# Mutating an antibody against a STAS domain

The target is a STAS domain-containing protein from Paracoccaceae: MVSGISLPENLDLGGASAFAEQLLGLRGENLGLDASAVQRLSGVGLEVLVAAALQWRADGKALEIIGWSEAALQALETLGASPSELFDEV

The starting antibody Fv, numbered sequentially along each chain, is: VH: QVQLLESGGKLVKPGGSLRLSCAASGFTSDVPYDIWIRQAPGKGLEWISYIGVSENLKIYADSLMGRFTISRDNAKNSLYLQMNSLRTEDTAVYYCARFEVGKGPVINGGPRADHWGQGTLVTVSS VL: DIVMTQSPLSLPVTPGEPASISCRSSQSLLDVFGKNYLEWYLQKPGQSPQLLIYLASKRASGVPDRFSGSGSGTDFTLKISRVEAEDAGVYYCMQNLRFPFTFGGGTKVEIK

Co-folded model of the target and the binder:
């Protein structure tokens, strides 16, 4: 059983913008995200996640993303991105 | 030196409740995640609960059936496990463990346990 | 749940000799990036567990280099090149790829 804020199922063109807006409202605190529901992750979605990681680091706050779905990991691999290279280690 | 110290373990009747505490000291990171792990007498280790870098990210083993709640008070450097509707199979030594953020990958997997407390014994018996 | 199976259950070892412990998972622990989500812990008599190895092969801080981990997918091995008396205890493997995280049943290493 997982309790927390989830990444949306769709982190492509349509979903990435809405999620970026949600993240702006969560700045200033440590943040934990559940990535288990992600079904689609595009280059735009990846850009949002990279920007968030950079912003939380600049804020001096931790950003934690756990539970990456198989679909999300496959998309990250296809895009040439590794979670460990993009985000702080946990 | 870093230290985790569990307390609150005692004898409780089936159906009872108990709150365990874990006091943290000497850690330099403001951003830990914390875990409860238990070990029944003469048995192996069982992971039971996780609380992330923010208090709102919590994960529980399904075997707990929603009976346990993890929480953390960063101001007191303390981790808690509220245990309700206790059963005899919950009899175990309960360990708290901590990992400081910035160690290990952020990939589809759970965090590791770098630092462990000494354990506190919970006995559930008539 | 991913089932973790260790062998042997008990391993008596003469000091100075090598030791090898096997761990097998019911599902692959290898992700698409080539990382194996397997850890090794040691619980010495009367003590709490301590982390030895993470990501199948990386030694935790302060762990002597006589400890090494290897394997991939479903088959993993912990080796101690020259066992010392302080290495006695129960060794556990654990997977942290999939919730719930699960431990093997343990291997008791005894010094003869």
């Amino acid at each position: 059983m997982v309790s927390g804020i989830s990444l949306p199922e769709n982190l492509d063109l349509g979903g990435a913008s809405a999620f970026a807006e949600q993240l702006l409202g969560l700045r200033g605190e440590n943040l934990g995200l559940d990535a288990s529901a992600v079904q689609r992750l595009s280059g735009v979605g990846l850009e949002v996640l990279v920007a968030a990681a950079l912003q939380w680091r600049a804020d001096g706050k931790a950003l934690e993303i756990i539970g990456w779905s198989e679909a999300a990991l496959q998309a990250l691999e296809t895009l040439g991105a590794s979670p460990s290279e993009l985000f702080d280690e946990v | 030196q870093v230290q985790l110290l569990e307390s609150g373990g005692k004898l409780v009747k089936p159906g009872g409740s108990l709150r365990l505490s874990c006091a943290a000291s000497g850690f330099t990171s403001d951003v830990p995640y914390d875990i409860w792990i238990r070990q029944a007498p003469g048995k192996g280790l069982e992971w039971i609960s996780y609380i992330g870098v923010s208090e709102n990210l919590k994960i529980y083993a399904d075997s707990l059936m929603g009976r346990f709640t993890i929480s953390r008070d960063n101001a007191k450097n303390s981790l808690y496990l509220q245990m309700n509707s206790l059963r005899t199979e919950d009899t175990a030594v309960y360990y708290c463990a901590r990992f400081e953020v910035g160690k290990g990958p952020v990939i589809n997997g759970g965090p590791r346990a770098d630092h462990w407390g000494q354990g506190t014994l919970v006995t559930v018996s008539s | 749940d991913i089932v973790m199976t260790q062998s042997p259950l008990s391993l008596p070892v003469t000091p100075g000799e090598p030791a090898s412990i096997s761990c097998r998972s019911s599902q692959s622990l290898l992700d698409v990036f080539g990382k194996n989500y397997l850890e090794w812990y040691l619980q010495k008599p009367g003590q709490s567990p301590q982390l030895l190895i993470y990501l199948a092969s990386k030694r935790a801080s302060g762990v002597p280099d006589r400890f090494s981990g290897s394997g991939s997918g479903t088959d993993f091995t912990l080796k101690i090149s020259r066992v010392e008396a302080e290495d006695a205890g129960v060794y556990y493997c654990m997977q942290n790829l999939r919730f719930p995280f699960t431990f093997g049943g343990g291997t008791k290493v005894e010094i003869k």

Every structure and outcome here is a computer prediction, with nothing measured in a lab.

## 1. Heavy-chain V101L and G102L

With heavy-chain V101L and G102L, the binder is expected to bind about as tightly as the starting design, our first reference. Both CDR-H3 positions originally graze target Glu89. Leu101 only brushes target Val90 and Leu102 finds no steady partner, so the added bulk buys little. We keep neither.

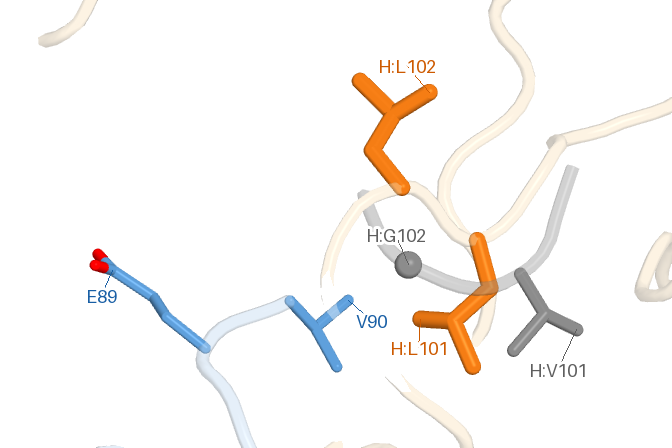
Heavy-chain V101L and G102L near target Glu89 and Val90, with old side chains gray, new ones orange and target residues blue. Each close-up shows one of several predicted models, with close polar atoms joined by dashes; the discussion ignores those that don't recur across predictions.

## 2. Heavy-chain K58S and I107Y

In the heavy-chain K58S and I107Y variant, the predicted hold on the target is essentially unchanged. Position 58 bonds to target Ser3 through its backbone, which serine does just as lysine did. Position 107 trades target Pro83 for Asp88 and Glu89, apparently an even exchange. The reference stays.

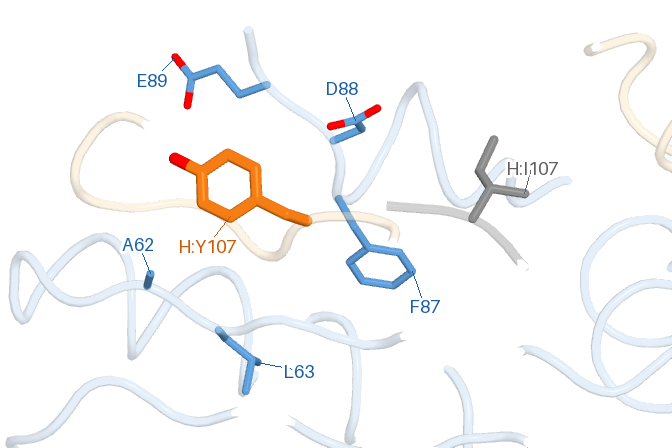
Heavy-chain I107Y near target Phe87, Asp88 and Glu89, with the old binder overlaid on the new pose.

## 3. Heavy-chain Y50L and light-chain F99L

With heavy-chain Y50L and light-chain F99L, affinity probably sinks far below the reference. No reliable pose emerges. Light-chain Phe99 had no steady contact, whereas heavy-chain Tyr50 hydrogen-bonds to target Glu64 and packs against Ile66. Leucine cannot make that bond, so Y50L is the likelier cause.

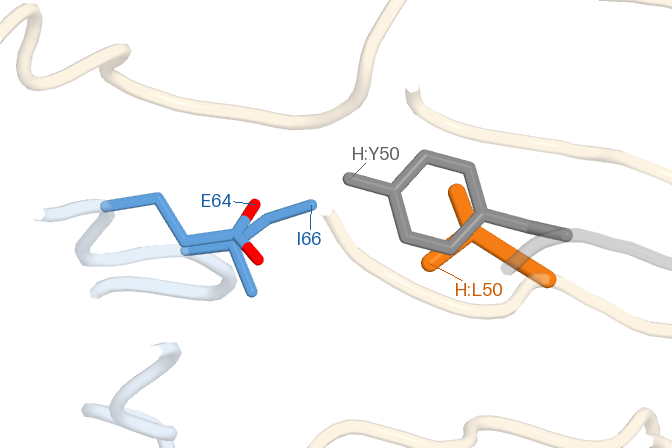
Heavy-chain Y50L beside target Glu64 and Ile66.

## 4. Heavy-chain G52Y

Heavy-chain G52Y likely makes a far looser binder, with no trustworthy pose. Gly52 in CDR-H2 just skims target Glu64. Glycine has no side chain, and a tyrosine here plausibly crowds the target's strand.

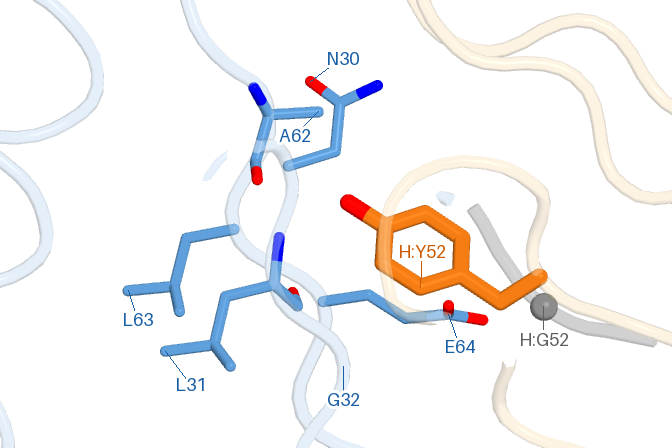
Heavy-chain G52Y overlaid on the earlier pose, near target Asn30, Leu31 and Glu64.

## 5. Heavy-chain V53F

With heavy-chain V53F, the binder is expected to bind less tightly. Val53 rests against target Ala62 and Glu64, and its backbone hydrogen-bonds to Glu64. The phenylalanine version cannot be placed reliably, so contacts don't tell us why it suffers in this setting.

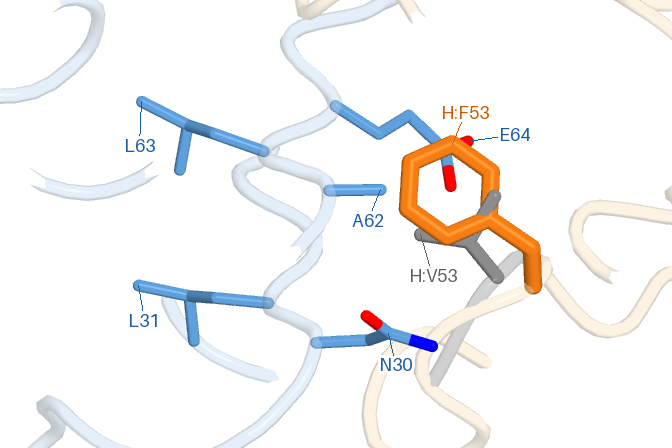
Heavy-chain V53F near target Ala62, Leu63 and Glu64.

## 6. Heavy-chain Y33Q and N108T, light-chain F99L

In the variant with heavy-chain Y33Q and N108T plus light-chain F99L, the predicted hold is stronger. Heavy-chain Tyr33 only grazed target Glu64, while Gln33 hydrogen-bonds to it, an amide being a good partner for a carboxylate. Heavy-chain position 108 goes from skimming target Gly67 and Trp68 to packing against Phe87. Light-chain Leu99 now meets target Gly67.

CDR-H3 also resettles: Pro105 forms a backbone bond with target Leu63, Val106 meets target Ala53 and Phe87, and Ile107 leaves target Pro83. No single mutation can take the credit, and all three enter the new reference.

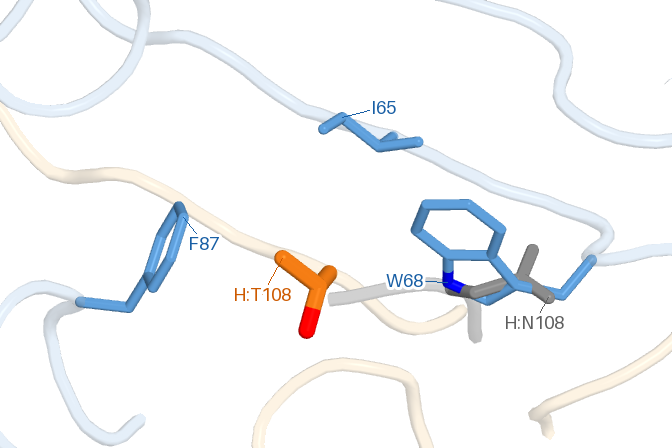
Heavy-chain N108T near target Ile65, Trp68 and Phe87, with the old binder overlaid on the new pose.

## 7. Heavy-chain I59L and V106M

With heavy-chain I59L and V106M, affinity probably falls below the reference. Leu59 keeps isoleucine's contacts with target Val2 and Ile66. Val106 had nestled against target Ala53, Leu63 and Phe87, but Met106 packs against Val90 and takes over heavy-chain Ile107's backbone bonds to target Leu63 and Ile65. The loop seems to slip by one residue, perhaps because the longer methionine fits valine's site poorly.

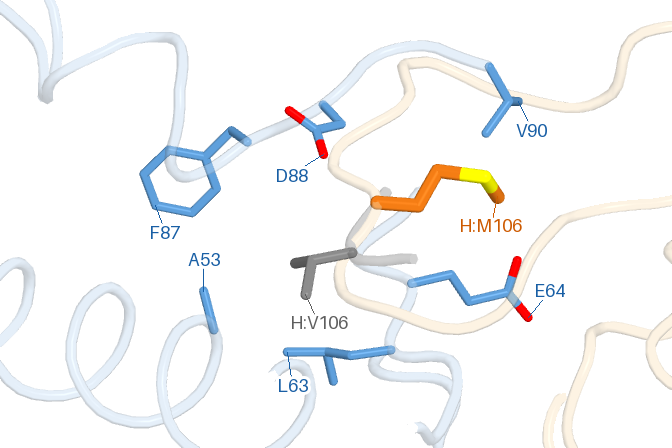
Heavy-chain V106M among target Ala53, Leu63, Phe87 and Val90.

## 8. Heavy-chain L57P and light-chain L99V

Heavy-chain L57P with light-chain L99V likely loosens binding greatly, and the pose becomes uncertain. Heavy-chain Leu57 had covered target Gly32 and Glu64, and light-chain Leu99 had touched Gly67. Both replacements have less reach, and proline may also distort CDR-H2 next to its backbone pairing with the target.

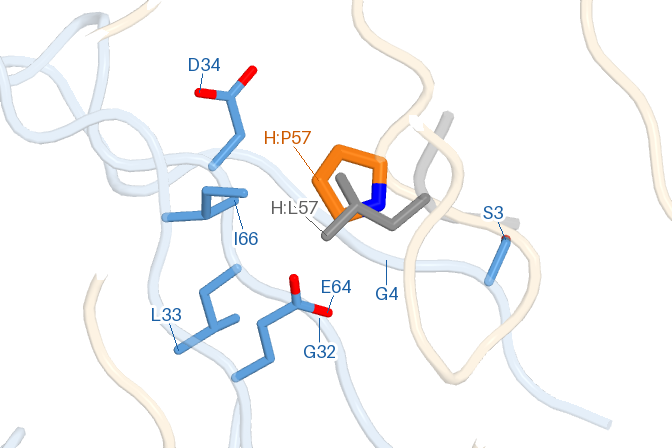
Heavy-chain L57P near target Gly32, Glu64 and Ile66.

## 9. Heavy-chain V53L and I107L, light-chain F33Y

With heavy-chain V53L and I107L plus light-chain F33Y, the binder is expected to bind less tightly. Heavy-chain Leu53 preserves valine's contacts, while Leu107 keeps its backbone bonds but loses target Val90. Light-chain Phe33 had packed against target Pro83, whereas Tyr33 merely brushes Ser82 and Ser84. The lost hydrophobic packing may explain the decline.

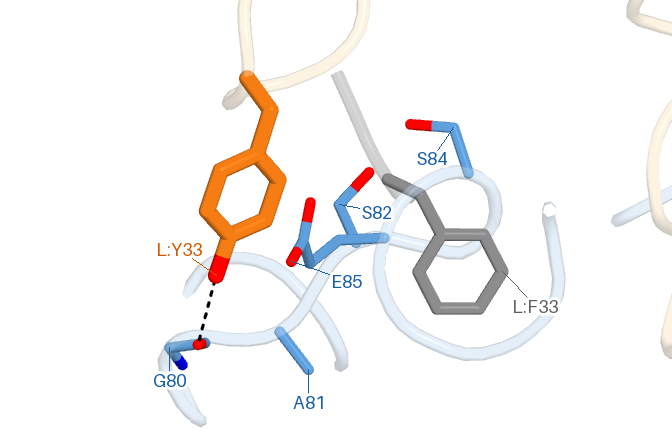
Light-chain F33Y near target Ser82 and Ser84, with the old binder overlaid on the new pose.

## 10. Heavy-chain Y50T and light-chain Y54I

In the heavy-chain Y50T and light-chain Y54I variant, the predicted hold is weaker. Light-chain position 54 has no steady target contact either way. Heavy-chain Thr50 loses both the bond to target Glu64 and the packing against Ile66. Threonine has a hydroxyl too, but apparently needs tyrosine's length to deliver it.

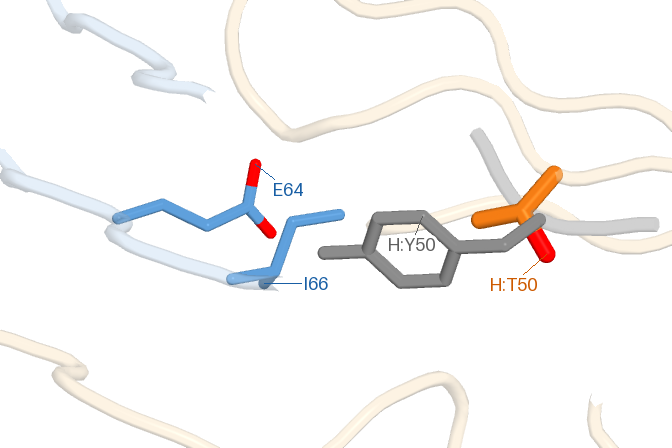
Heavy-chain Y50T beside target Glu64 and Ile66.

## 11. Heavy-chain G52H and N56L, light-chain F33V

With heavy-chain G52H and N56L plus light-chain F33V, affinity probably drops below the reference. His52 packs against target Asn30 through Gly32 and hydrogen-bonds to Glu64, but heavy-chain Tyr50 and Val53 lose their own bonds to that glutamate. Heavy-chain Leu56 firms up a faint contact with target Ile5, and light-chain Val33 swaps target Pro83 for Ser82 and Phe87. The new contacts seem to displace better ones.

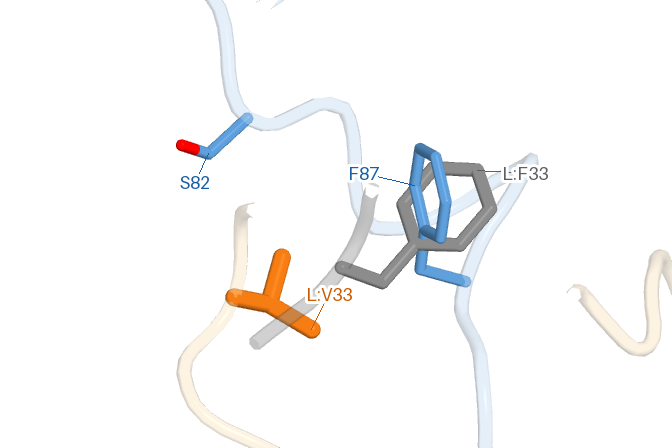
Light-chain F33V near target Ser82 and Phe87, with the old binder overlaid on the new pose.

## 12. Heavy-chain V53H

Heavy-chain V53H likely leaves the binder far looser than the reference. Valine's fit against target Ala62 and Glu64 gives way to an unreliable pose. A polar ring may be costly to bury against alanine, though there are no contacts to confirm that.

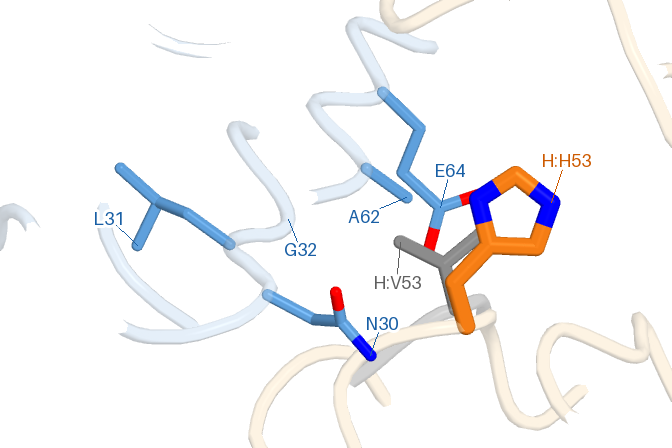
Heavy-chain V53H near target Asn30, Ala62 and Glu64.

## 13. Light-chain L99Y

With light-chain L99Y, the binder is expected to bind more tightly. Leucine at this CDR-L3 position only packed against target Gly67. Tyrosine retains that contact, reaches target Val2, and hydrogen-bonds to Asp34 and Ser36. The original phenylalanine had no steady contact, which suggests the hydroxyl anchors the ring. This variant becomes the reference.

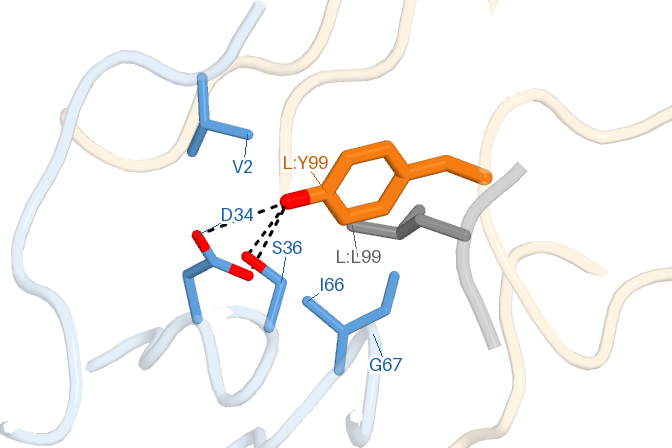
Light-chain L99Y among target Val2, Asp34, Ser36 and Gly67.

## 14. Heavy-chain V53F and P105K

In the heavy-chain V53F and P105K variant, the predicted hold is much stronger. Phe53 keeps valine's contacts and adds target Leu63. Pro105 had leaned on target Ala53, Arg57 and Phe87, whereas Lys105 packs against Asp88 and Val90 and makes a backbone bond with Leu63. Heavy-chain Val106 gains packing against target Arg57 and hydrogen bonding to Asp88.

Lysine has the backbone NH that proline lacks, which may help the loop settle, and its charge suits the target's acidic tail. V53F alone hurt the starting design, so its effect probably depends on context, or P105K outweighs it. Both join the reference.

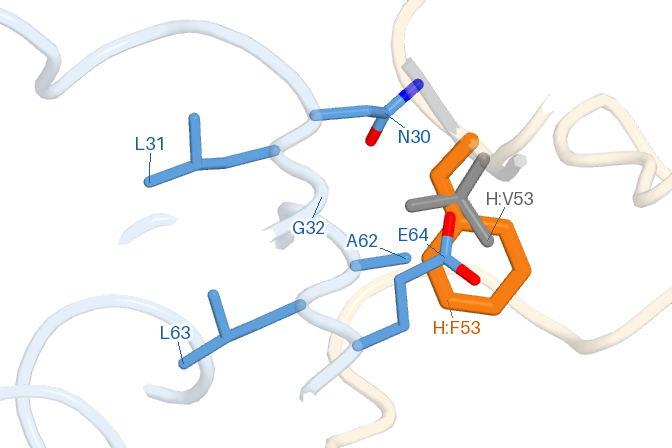
Heavy-chain V53F against target Ala62, Leu63 and Glu64.

## 15. Heavy-chain F53Y and light-chain Y99S

With heavy-chain F53Y and light-chain Y99S, affinity probably sinks far below the reference. Heavy-chain Tyr53 reproduces phenylalanine's contacts, but light-chain Ser99 loses target Asp34, Ser36 and Gly67. Serine's short reach is the likelier problem, although a cost from the added hydroxyl at 53 remains possible.

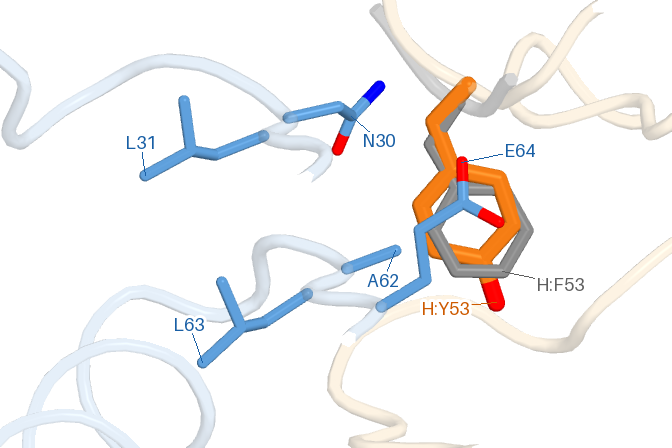
Heavy-chain F53Y against target Ala62, Leu63 and Glu64.

## 16. Heavy-chain G52A and I59T

Heavy-chain G52A with I59T likely loosens binding. Ala52 grazes target Glu64 just as glycine did. Thr59 still meets target Val2 but loses Ile66, plausibly because it is smaller and more polar than isoleucine. Neighboring CDR-H2 contacts also shift, so either mutation could contribute.

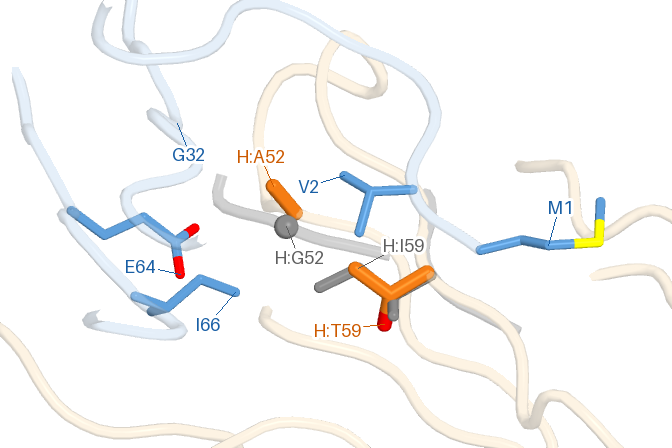
Heavy-chain G52A and I59T near target Val2, Glu64 and Ile66.

## 17. Heavy-chain T108V and G110N

With heavy-chain T108V and G110N, the binder is expected to bind less tightly. Thr108 had hydrogen-bonded to target Trp68 and the Ile65 backbone. Val108, similar in shape but without a hydroxyl, loses those bonds, packs against target Trp68, Phe87 and Glu89, and pairs with the Asp88 and Val90 backbone. Asn110 adds a bond to target Gly67 where glycine had none, but heavy-chain Lys105 loses its packing. The rearranged loop appears to be a poorer fit.

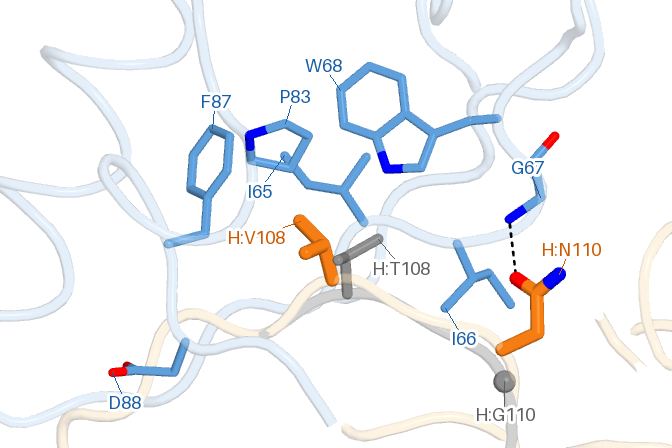
Heavy-chain T108V and G110N near target Ile65, Gly67, Trp68 and Phe87.

## What this target wants

The best design is variant 14, with heavy-chain Y33Q, V53F, P105K and N108T and light-chain F99Y. It has a confidently modelled interface and is predicted to bind far more tightly than the start.

Its sequence is: VH: QVQLLESGGKLVKPGGSLRLSCAASGFTSDVPQDIWIRQAPGKGLEWISYIGFSENLKIYADSLMGRFTISRDNAKNSLYLQMNSLRTEDTAVYYCARFEVGKGKVITGGPRADHWGQGTLVTVSS VL: DIVMTQSPLSLPVTPGEPASISCRSSQSLLDVFGKNYLEWYLQKPGQSPQLLIYLASKRASGVPDRFSGSGSGTDFTLKISRVEAEDAGVYYCMQNLRYPFTFGGGTKVEIK

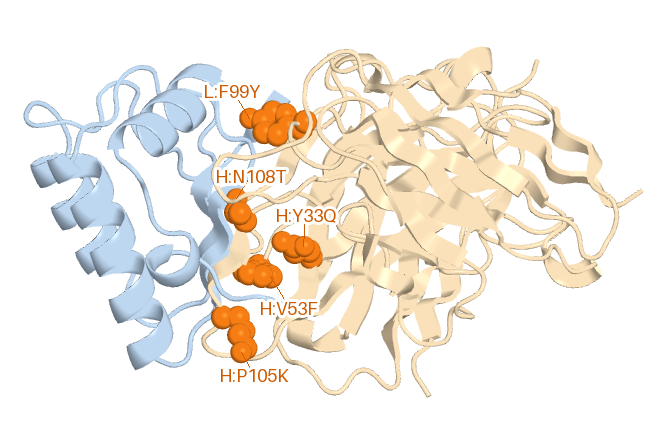
The final complex, with the target pale blue, the binder pale orange and side chains that differ from the start as orange spheres.

The predictions favor surrounding the target's strand from Ala62 to Ile66. Target Glu64 takes hydrogen bonds from heavy-chain Gln33, Tyr50 and the backbone of Phe53. Heavy-chain Phe53, Leu57 and Ile59 supply hydrophobic packing along the strand, while the backbones of heavy-chain Lys58 and Tyr60 pair with the target's N-terminus.

In CDR-H3, they favor Lys105 and Ile107 bonding backbone to backbone with that same strand, a compact Val106 against target Ala53 and Phe87, and Thr108's hydroxyl near target Ile65 and Trp68. On the light chain, they favor a long, hydroxyl-tipped Tyr99 for target Asp34 and Ser36, a nonpolar Phe33 against target Pro83, and positive Lys35 and Arg98 opposite target Glu89 and Glu70.

They disfavor a side chain at heavy-chain 52, histidine at 53 and proline at 57, along with shortening heavy-chain Tyr50 or light-chain Tyr99. Most of these warnings come from combined mutations, so they are leads to test individually.